Engineer: How can a helical minibinder cover a greasy patch while also suiting the charged side chains around it? That is the problem posed by this site on a bacterial DUF4145 domain-containing protein.

The target sequence is: MTNTLSDLRALLPQVNNPETRAFIGEAISCAEADLLRAAVVLSWVGAVNLLYDYVFNNRLADFNREAQRRNAKWKPAAITDDLVRMKEHDFLDVIEAISVIGKNVKQELQNNCLNLRNACGHPNSLKIGANRVAAHLESLLLNVYSQF

The starting binder is: MSSSERDAVRQFKSFLDFFPRFLLRRYRAARAAGDSRGIRAFLRSYFRLFRRFFRSFRRFADSDYLKRVIRSEERRFRRLIFRLLAEARRRSSS

In silico complex, binder last:
Amino acid sequence: MTNTLSDLRALLPQVNNPETRAFIGEAISCAEADLLRAAVVLSWVGAVNLLYDYVFNNRLADFNREAQRRNAKWKPAAITDDLVRMKEHDFLDVIEAISVIGKNVKQELQNNCLNLRNACGHPNSLKIGANRVAAHLESLLLNVYSQF
Amino acid sequence: MSSSERDAVRQFKSFLDFFPRFLLRRYRAARAAGDSRGIRAFLRSYFRLFRRFFRSFRRFADSDYLKRVIRSEERRFRRLIFRLLAEARRRSSS
Repeated sequence: MTNTLSDLRALLPQVNNPETRAFIGEAISCAEADLLRAAVVLSWVGAVNLLYDYVFNNRLADFNREAQRRNAKWKPAAITDDLVRMKEHDFLDVIEAISVIGKNVKQELQNNCLNLRNACGHPNSLKIGANRVAAHLESLLLNVYSQF
Repeated sequence: MSSSERDAVRQFKSFLDFFPRFLLRRYRAARAAGDSRGIRAFLRSYFRLFRRFFRSFRRFADSDYLKRVIRSEERRFRRLIFRLLAEARRRSSS
């Protein structure tokens, strides 16, 4: 996995926040150390955290309105940790509906990135190779880490 | 528990043993570089992210054994973070 991991580190300067840049750099380090499942899960958690923080700081009222429209029992989120109550798949649906992310980015995050992250918890479901992990990391870097 | 499940648990435990070493290297590098955000802010931010990391692991883990392993490793990591926070406070005070 030589060309892909060094290519990923070249994307790190596009991540504006230094703490966030260091965090995704650690996920790349996991992949370099052949800790592939960990790289997938760690990078996903960081990406979703950026989206939670953005929504909380900039779009919370819109988020709560759309979430309640979809589920009348949704208790409005008041702190960032309240957003974690929603399943990640549903969270991505809501933030696409309020235009935080576009439809193509949502589909990439749900169908490729989240699907791979879920496979990491099922020991018999999928052989996970380094090329697919690199694509996951690249997709998150380009669509989430560099944008939020 | 199947042999594939045991292998997945082993891989996760290897990552979780490896990850505190990454944290320690980052902590020491941040101290040496004079991180513009203070070391304590770094450790608290990292603790918040890592708490979400362990919750995510638990939510998609498909066995009670794997969930227990993850929760045990989360406790170990939390203790490490709090030790580093205490160290950072003592050094700030001196």

Analyst: All structures and changes in binding here are predictions, not measurements. The target's F23, A38, V41, L42 and V45 form the nonpolar patch, bordered by acidic E19, E26 and D81, basic R37 and R117, and a loop carrying H122 and P123. The binder meets it mainly with its first two helices.

Engineer: The first candidate changes the binder's S to N at position 4, L to H at 49, R to K at 52 and F to N at 53. How does it fare?

Analyst: It is predicted to bind worse, with no reliable placement on the target. The binder's L49 and F53 originally cover nonpolar surface, including the target's F23 and V45, while its R52 pairs with target D81. Polar replacements plausibly suit that surface poorly, but no mutation is isolated.

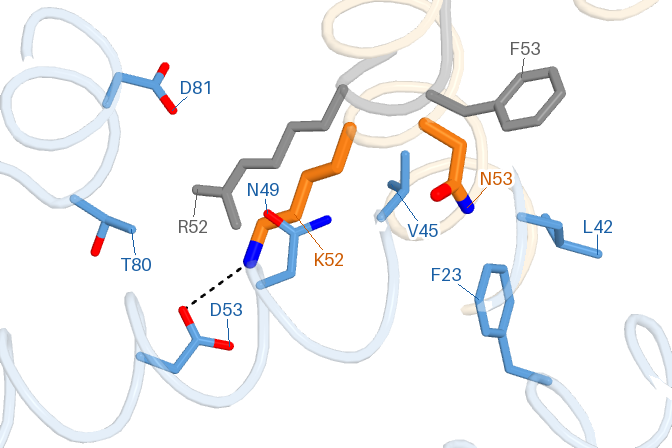
R to K at position 52 and F to N at 53 near target V45, N49 and D81, with old side chains gray, new ones orange and target residues blue. These views use one predicted model apiece and draw its polar contacts as dashes; the description keeps to bonds found in a majority of the models.

Engineer: What about F to A at position 18 with D to K at 62?

Analyst: Predicted binding is worse, and the pose is again uncertain. In the starting binder, F18 rests against target A33 and L35, and D62 hydrogen-bonds to target H122. Losing the ring, reversing the charge or both could be responsible.

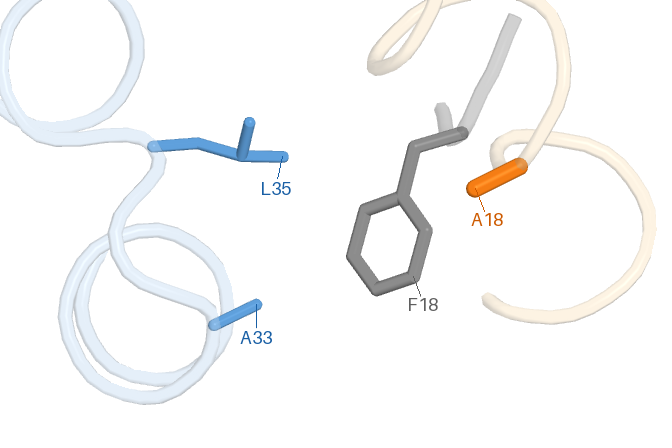
F to A at position 18 beside target A33 and L35, overlaid on the earlier pose.

Engineer: Suppose we change R to I at position 37, R to E at 51, S to K at 56 and F to Y at 60.

Analyst: That candidate is predicted to bind worse and has no trustworthy pose. The binder's R51 forms a salt bridge with target D81, which glutamate could repel. Lysine at 56 would likewise replace a hydrogen bond to target R117 with a like charge. Both explanations are inferences.

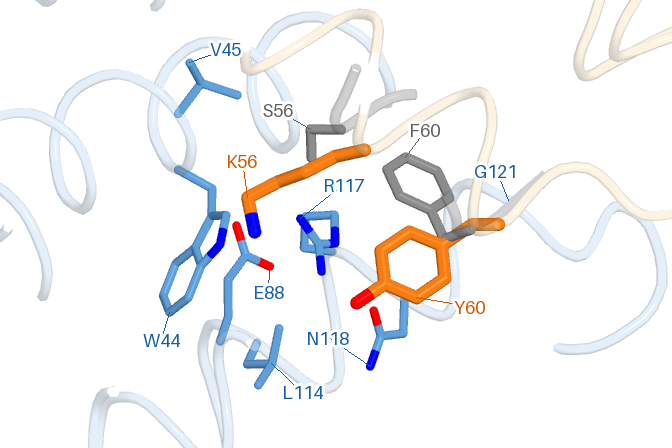
F to Y at position 60 and S to K at 56 near target E88, R117 and G121, overlaid on the earlier pose.

Engineer: And F to W at position 57, together with D to K at 62?

Analyst: This pair is predicted to bind worse, with its placement unresolved. Tryptophan may crowd the spot where the binder's F57 meets target V41, though the lysine also appears in an earlier weaker candidate. The starting design remains the current lead.

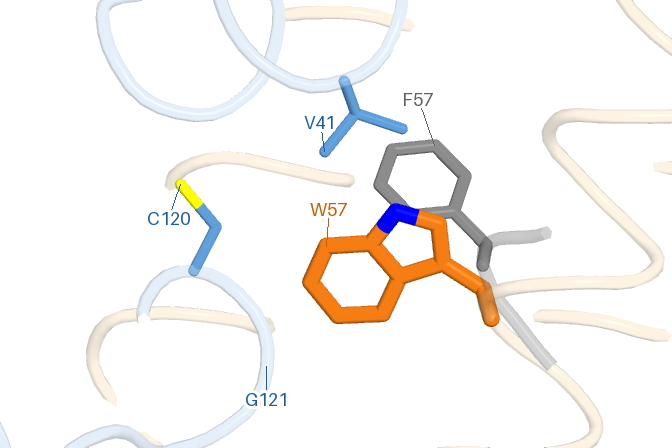
F to W at position 57 near target V41, C120 and G121, overlaid on the earlier pose.

Engineer: What happens with F to I at position 15 and R to E at 59?

Analyst: Predicted binding is about the same, so neither is kept. The binder's F15 touches target C30 and A38, whereas isoleucine meets A38 and L42 in a shifted pose. Glutamate at 59 gives up only marginal contact, but the binder also loses its salt bridge and hydrogen bond to target E26.

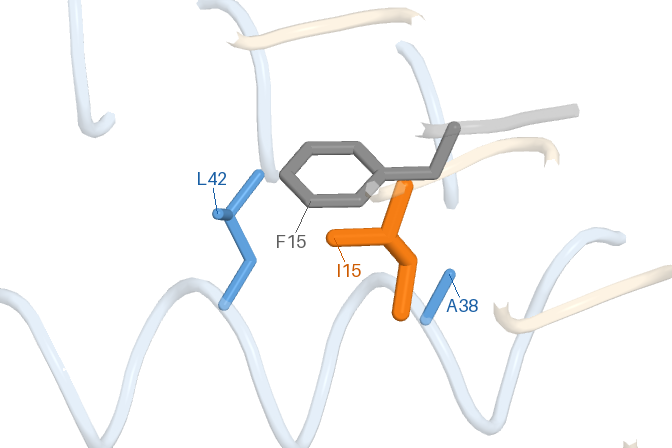
F to I at position 15 beside target A38 and L42, with the old binder overlaid on the new pose.

Engineer: Now take E to Y at position 5 with F to I at 15.

Analyst: The candidate is predicted to bind better and becomes the current lead. Isoleucine nestles among target A38, V41 and L42, and the binder's R25 takes over the salt bridge to target E26. Tyrosine, like the glutamate before it, lies against target P123, and its ring may suit proline better. Since the isoleucine brings no gain in the previous pairing, its companion mutation seems to matter.

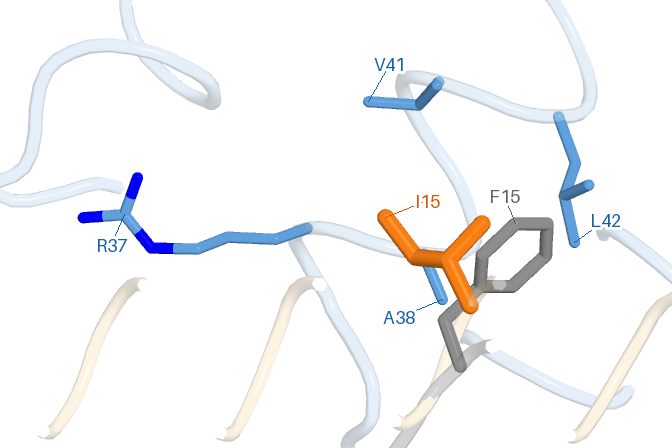
F to I at position 15 among target R37, A38, V41 and L42, with the old binder overlaid on the new pose.

Engineer: How about D to A at position 7, F to I at 18, F to A at 50 and R to I at 52?

Analyst: Together they are predicted to bind far better, and all join the current lead. The pose shifts. Position 52 trades salt bridges with target D53 and D81 for close contact with target V45, V48, N49, Y52 and V84, a largely nonpolar pocket that plausibly favors isoleucine. The binder's residue 18 moves from target E26 and C30 toward A38, keeping L42. Positions 7 and 50 make no lasting contact before or after. The credit belongs to the set.

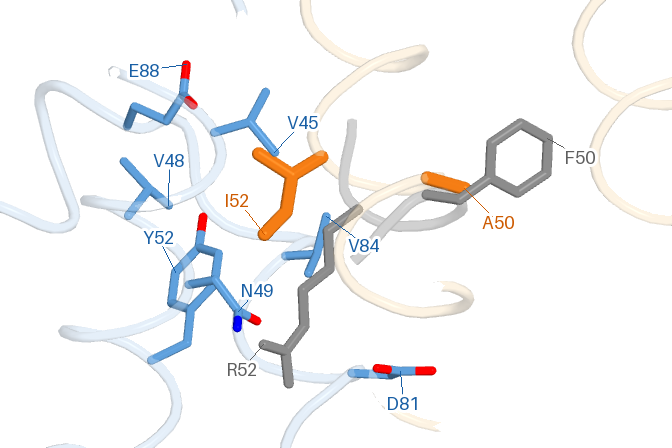
R to I at position 52 and F to A at 50, with target V45, V48, N49, Y52 and V84.

Engineer: What do Q to W at position 11 and R to E at 55 do?

Analyst: They are predicted to bind worse. Tryptophan adds contact with target R37 and P123, but the binder's R55 had hydrogen bonds to target Y52 and the V84 backbone, plus a salt bridge to E88. Glutamate keeps only nonpolar contact with V84 and may repel E88, which could outweigh the added surface.

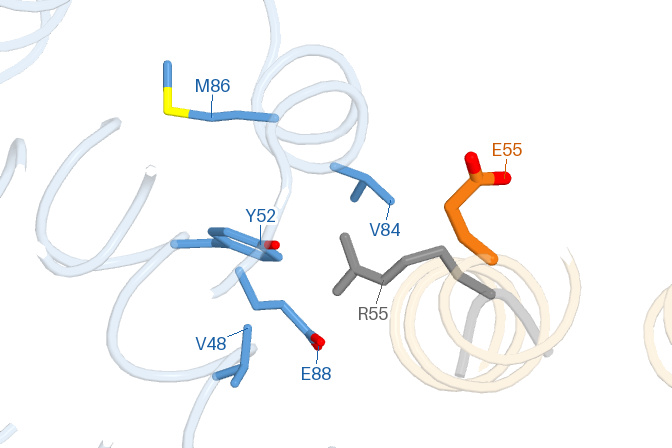
R to E at position 55 near target Y52, V84 and E88.

Engineer: And F to T at position 42 by itself?

Analyst: That single mutation is predicted to bind better and is carried forward. Phenylalanine presses against target E19, while threonine only grazes it. A small polar group is probably a better neighbor for a carboxylate than a bulky ring. Elsewhere, the binder's Q11 gains a hydrogen bond to target R37.

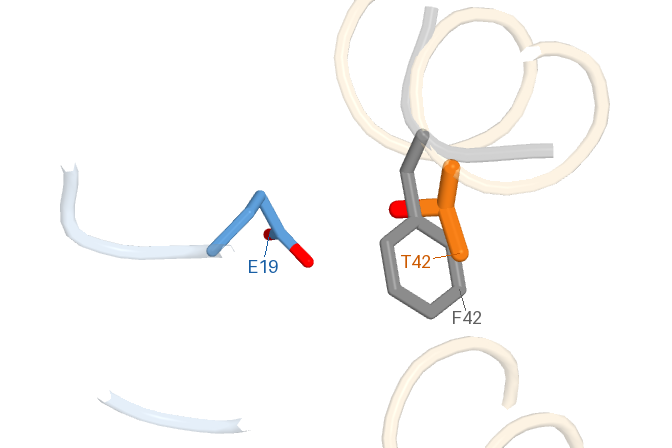
F to T at position 42 beside target E19.

Engineer: Consider A to L at position 30 with S to L at 45.

Analyst: The pair is predicted to bind better, so both enter the current lead. Neither old residue holds steady contact. Leucine 45 now lies along target E19, and leucine 30 just brushes it. They may cover the glutamate's hydrocarbon stem or stabilize the binder's helices.

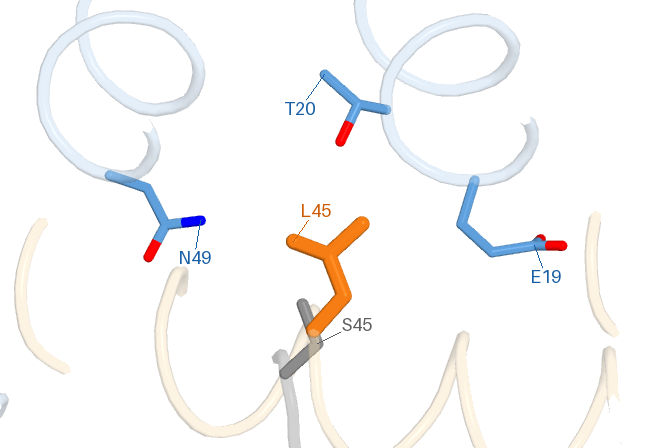
S to L at position 45 near target E19, T20 and N49.

Engineer: What about R to E at position 37 and F to L at 53?

Analyst: Predicted binding hardly changes, and the current lead stays. The binder's position 37 is clear of the target with either charge. Leucine at 53 meets target L42 and V45 just as phenylalanine does, suggesting that a ring is unnecessary there.

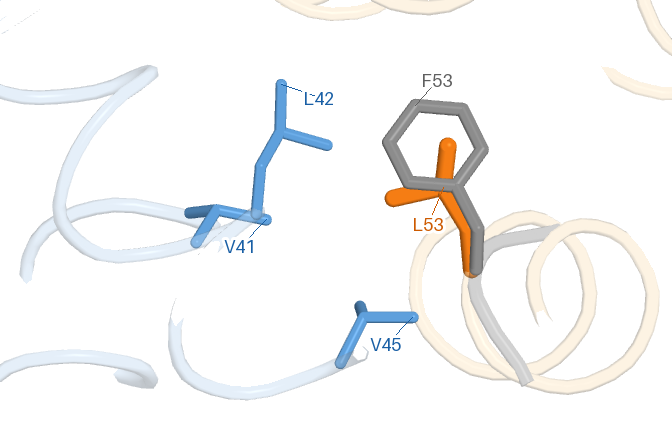
F to L at position 53 against target V41, L42 and V45.

Engineer: Say F to L at position 53 comes with F to Y at 12, R to M at 25 and A to V at 41.

Analyst: This is predicted to bind about as well, and is not adopted. Leucine keeps the same partners, tyrosine preserves contact with target P123, and valine, like alanine, skims target E19. Methionine still touches target E26 without the salt bridge, so that pairing may be dispensable or offset by other changes.

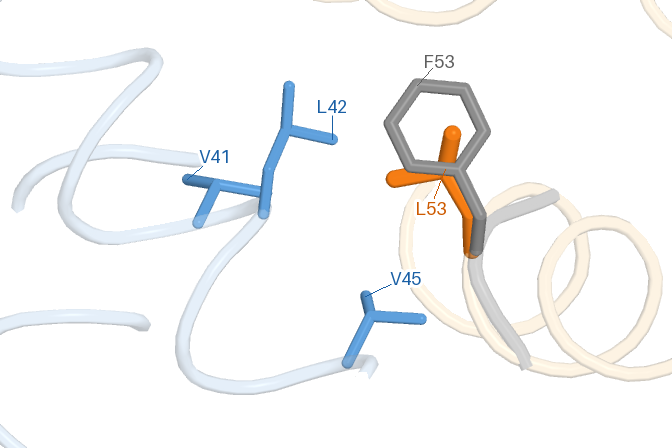
F to L at position 53 beside target V41, L42 and V45.

Engineer: And F to L at position 53 with S to M at 56?

Analyst: No real change in binding is predicted, so neither is kept. Leucine again covers target L42 and V45. Methionine exchanges serine's hydrogen bond to target R117 for nonpolar contact with V41 and R117, apparently an even trade.

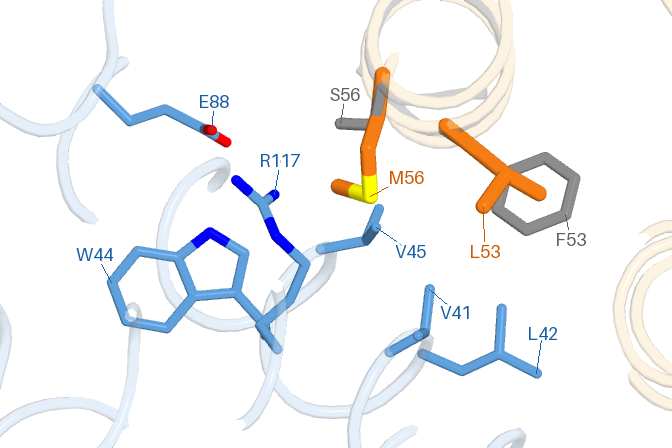
F to L at position 53 and S to M at 56 near target V41, L42, V45 and R117.

Engineer: How do I to T at position 15 and L to K at 45 fare?

Analyst: The candidate is predicted to bind worse. Threonine retains target A38 but loses R37 and V41. Lysine makes no lasting contact with target E19 despite their opposite charges. Both mutations remove hydrophobic coverage, which is a likely cause.

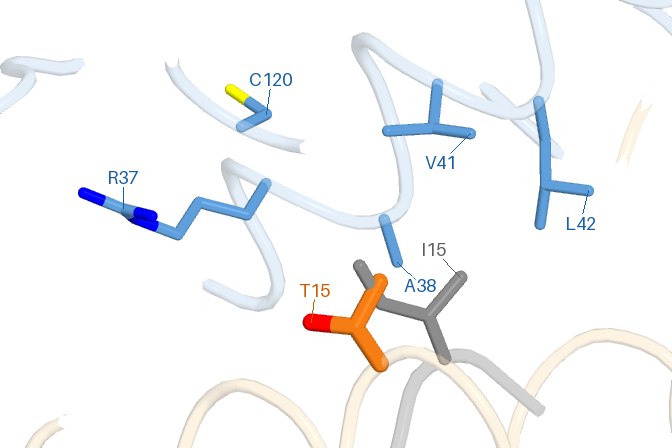
I to T at position 15 near target R37, A38, V41 and L42.

Engineer: What about F to R at position 60 alone?

Analyst: Predicted binding stays level, and the current lead keeps phenylalanine. The ring lies across target R117, G121 and H122, whereas arginine hydrogen-bonds to N118 and H122. Those bonds may only repay the lost nonpolar contact and the cost of shedding water.

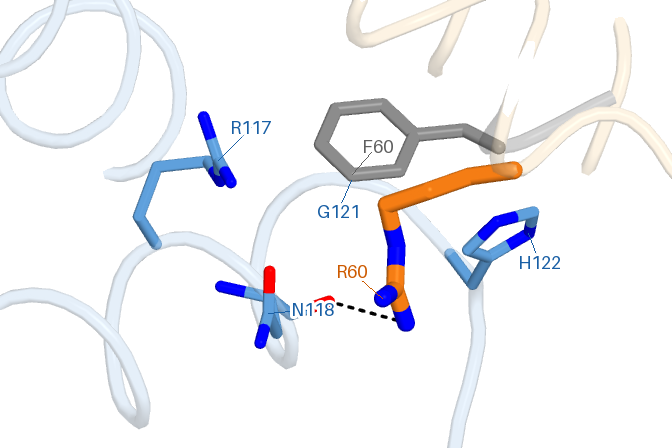
F to R at position 60 near target R117, N118, G121 and H122.

Engineer: Take A to V at position 8, F to Y at 22, R to M at 55 and F to W at 60.

Analyst: That combination is predicted to bind worse. Tyrosine keeps the ring's contacts and adds hydrogen bonds to the backbone of target E26 and A27, though burying a hydroxyl can be costly. Methionine loses arginine's hydrogen bonds to the backbone of target V84 and R85. Valine drops target N124, and tryptophan swaps target H122 for N118. No single cause is separable.

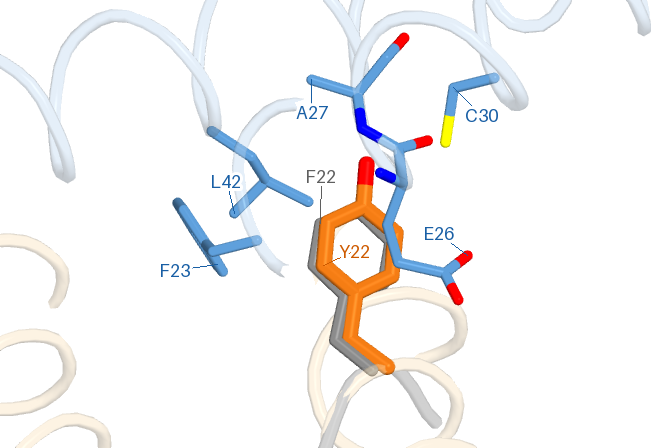
F to Y at position 22 among target F23, E26, A27, C30 and L42.

Engineer: Which design comes out best overall?

Analyst: The current lead, which is predicted to bind far better than the start, with a confidently modelled interface. It carries the mutations to Y5, A7, I15, I18, L30, T42, L45, A50 and I52.

Its sequence is: MSSSYRAAVRQFKSILDIFPRFLLRRYRALRAAGDSRGIRATLRLYFRLARIFFRSFRRFADSDYLKRVIRSEERRFRRLIFRLLAEARRRSSS

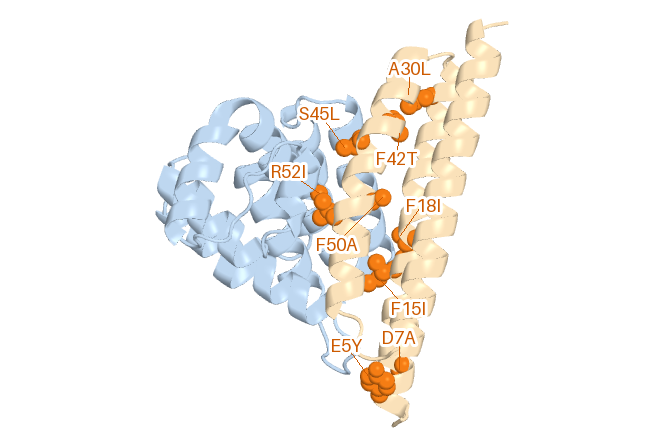
The whole final complex, with the target pale blue, the binder pale orange and side chains that differ from the start as orange spheres.

Engineer: So what does this target want from a binder?

Analyst: The predictions favor hydrophobic binder residues at 15, 19, 22, 49, 52, 53 and 57, covering the target's patch from F23 to V48. Isoleucine suits 15 and 52, and either phenylalanine or leucine serves at 53. Beside target E19, they favor small, polar T42, which hydrogen-bonds to it in the final model, together with L45.

At the rim, the favored binder has Y5 and F12 against target P123, R51 paired with target D81, and R55 bonded to the target backbone at V84 and R85. Position 60 accepts phenylalanine or arginine.

The predictions argue against phenylalanine at binder position 42. Less firmly, because these mutations come in groups, they disfavor polar residues at 15, 49 and 53, lysine at 45 or 62, and replacing the arginines at 51 and 55.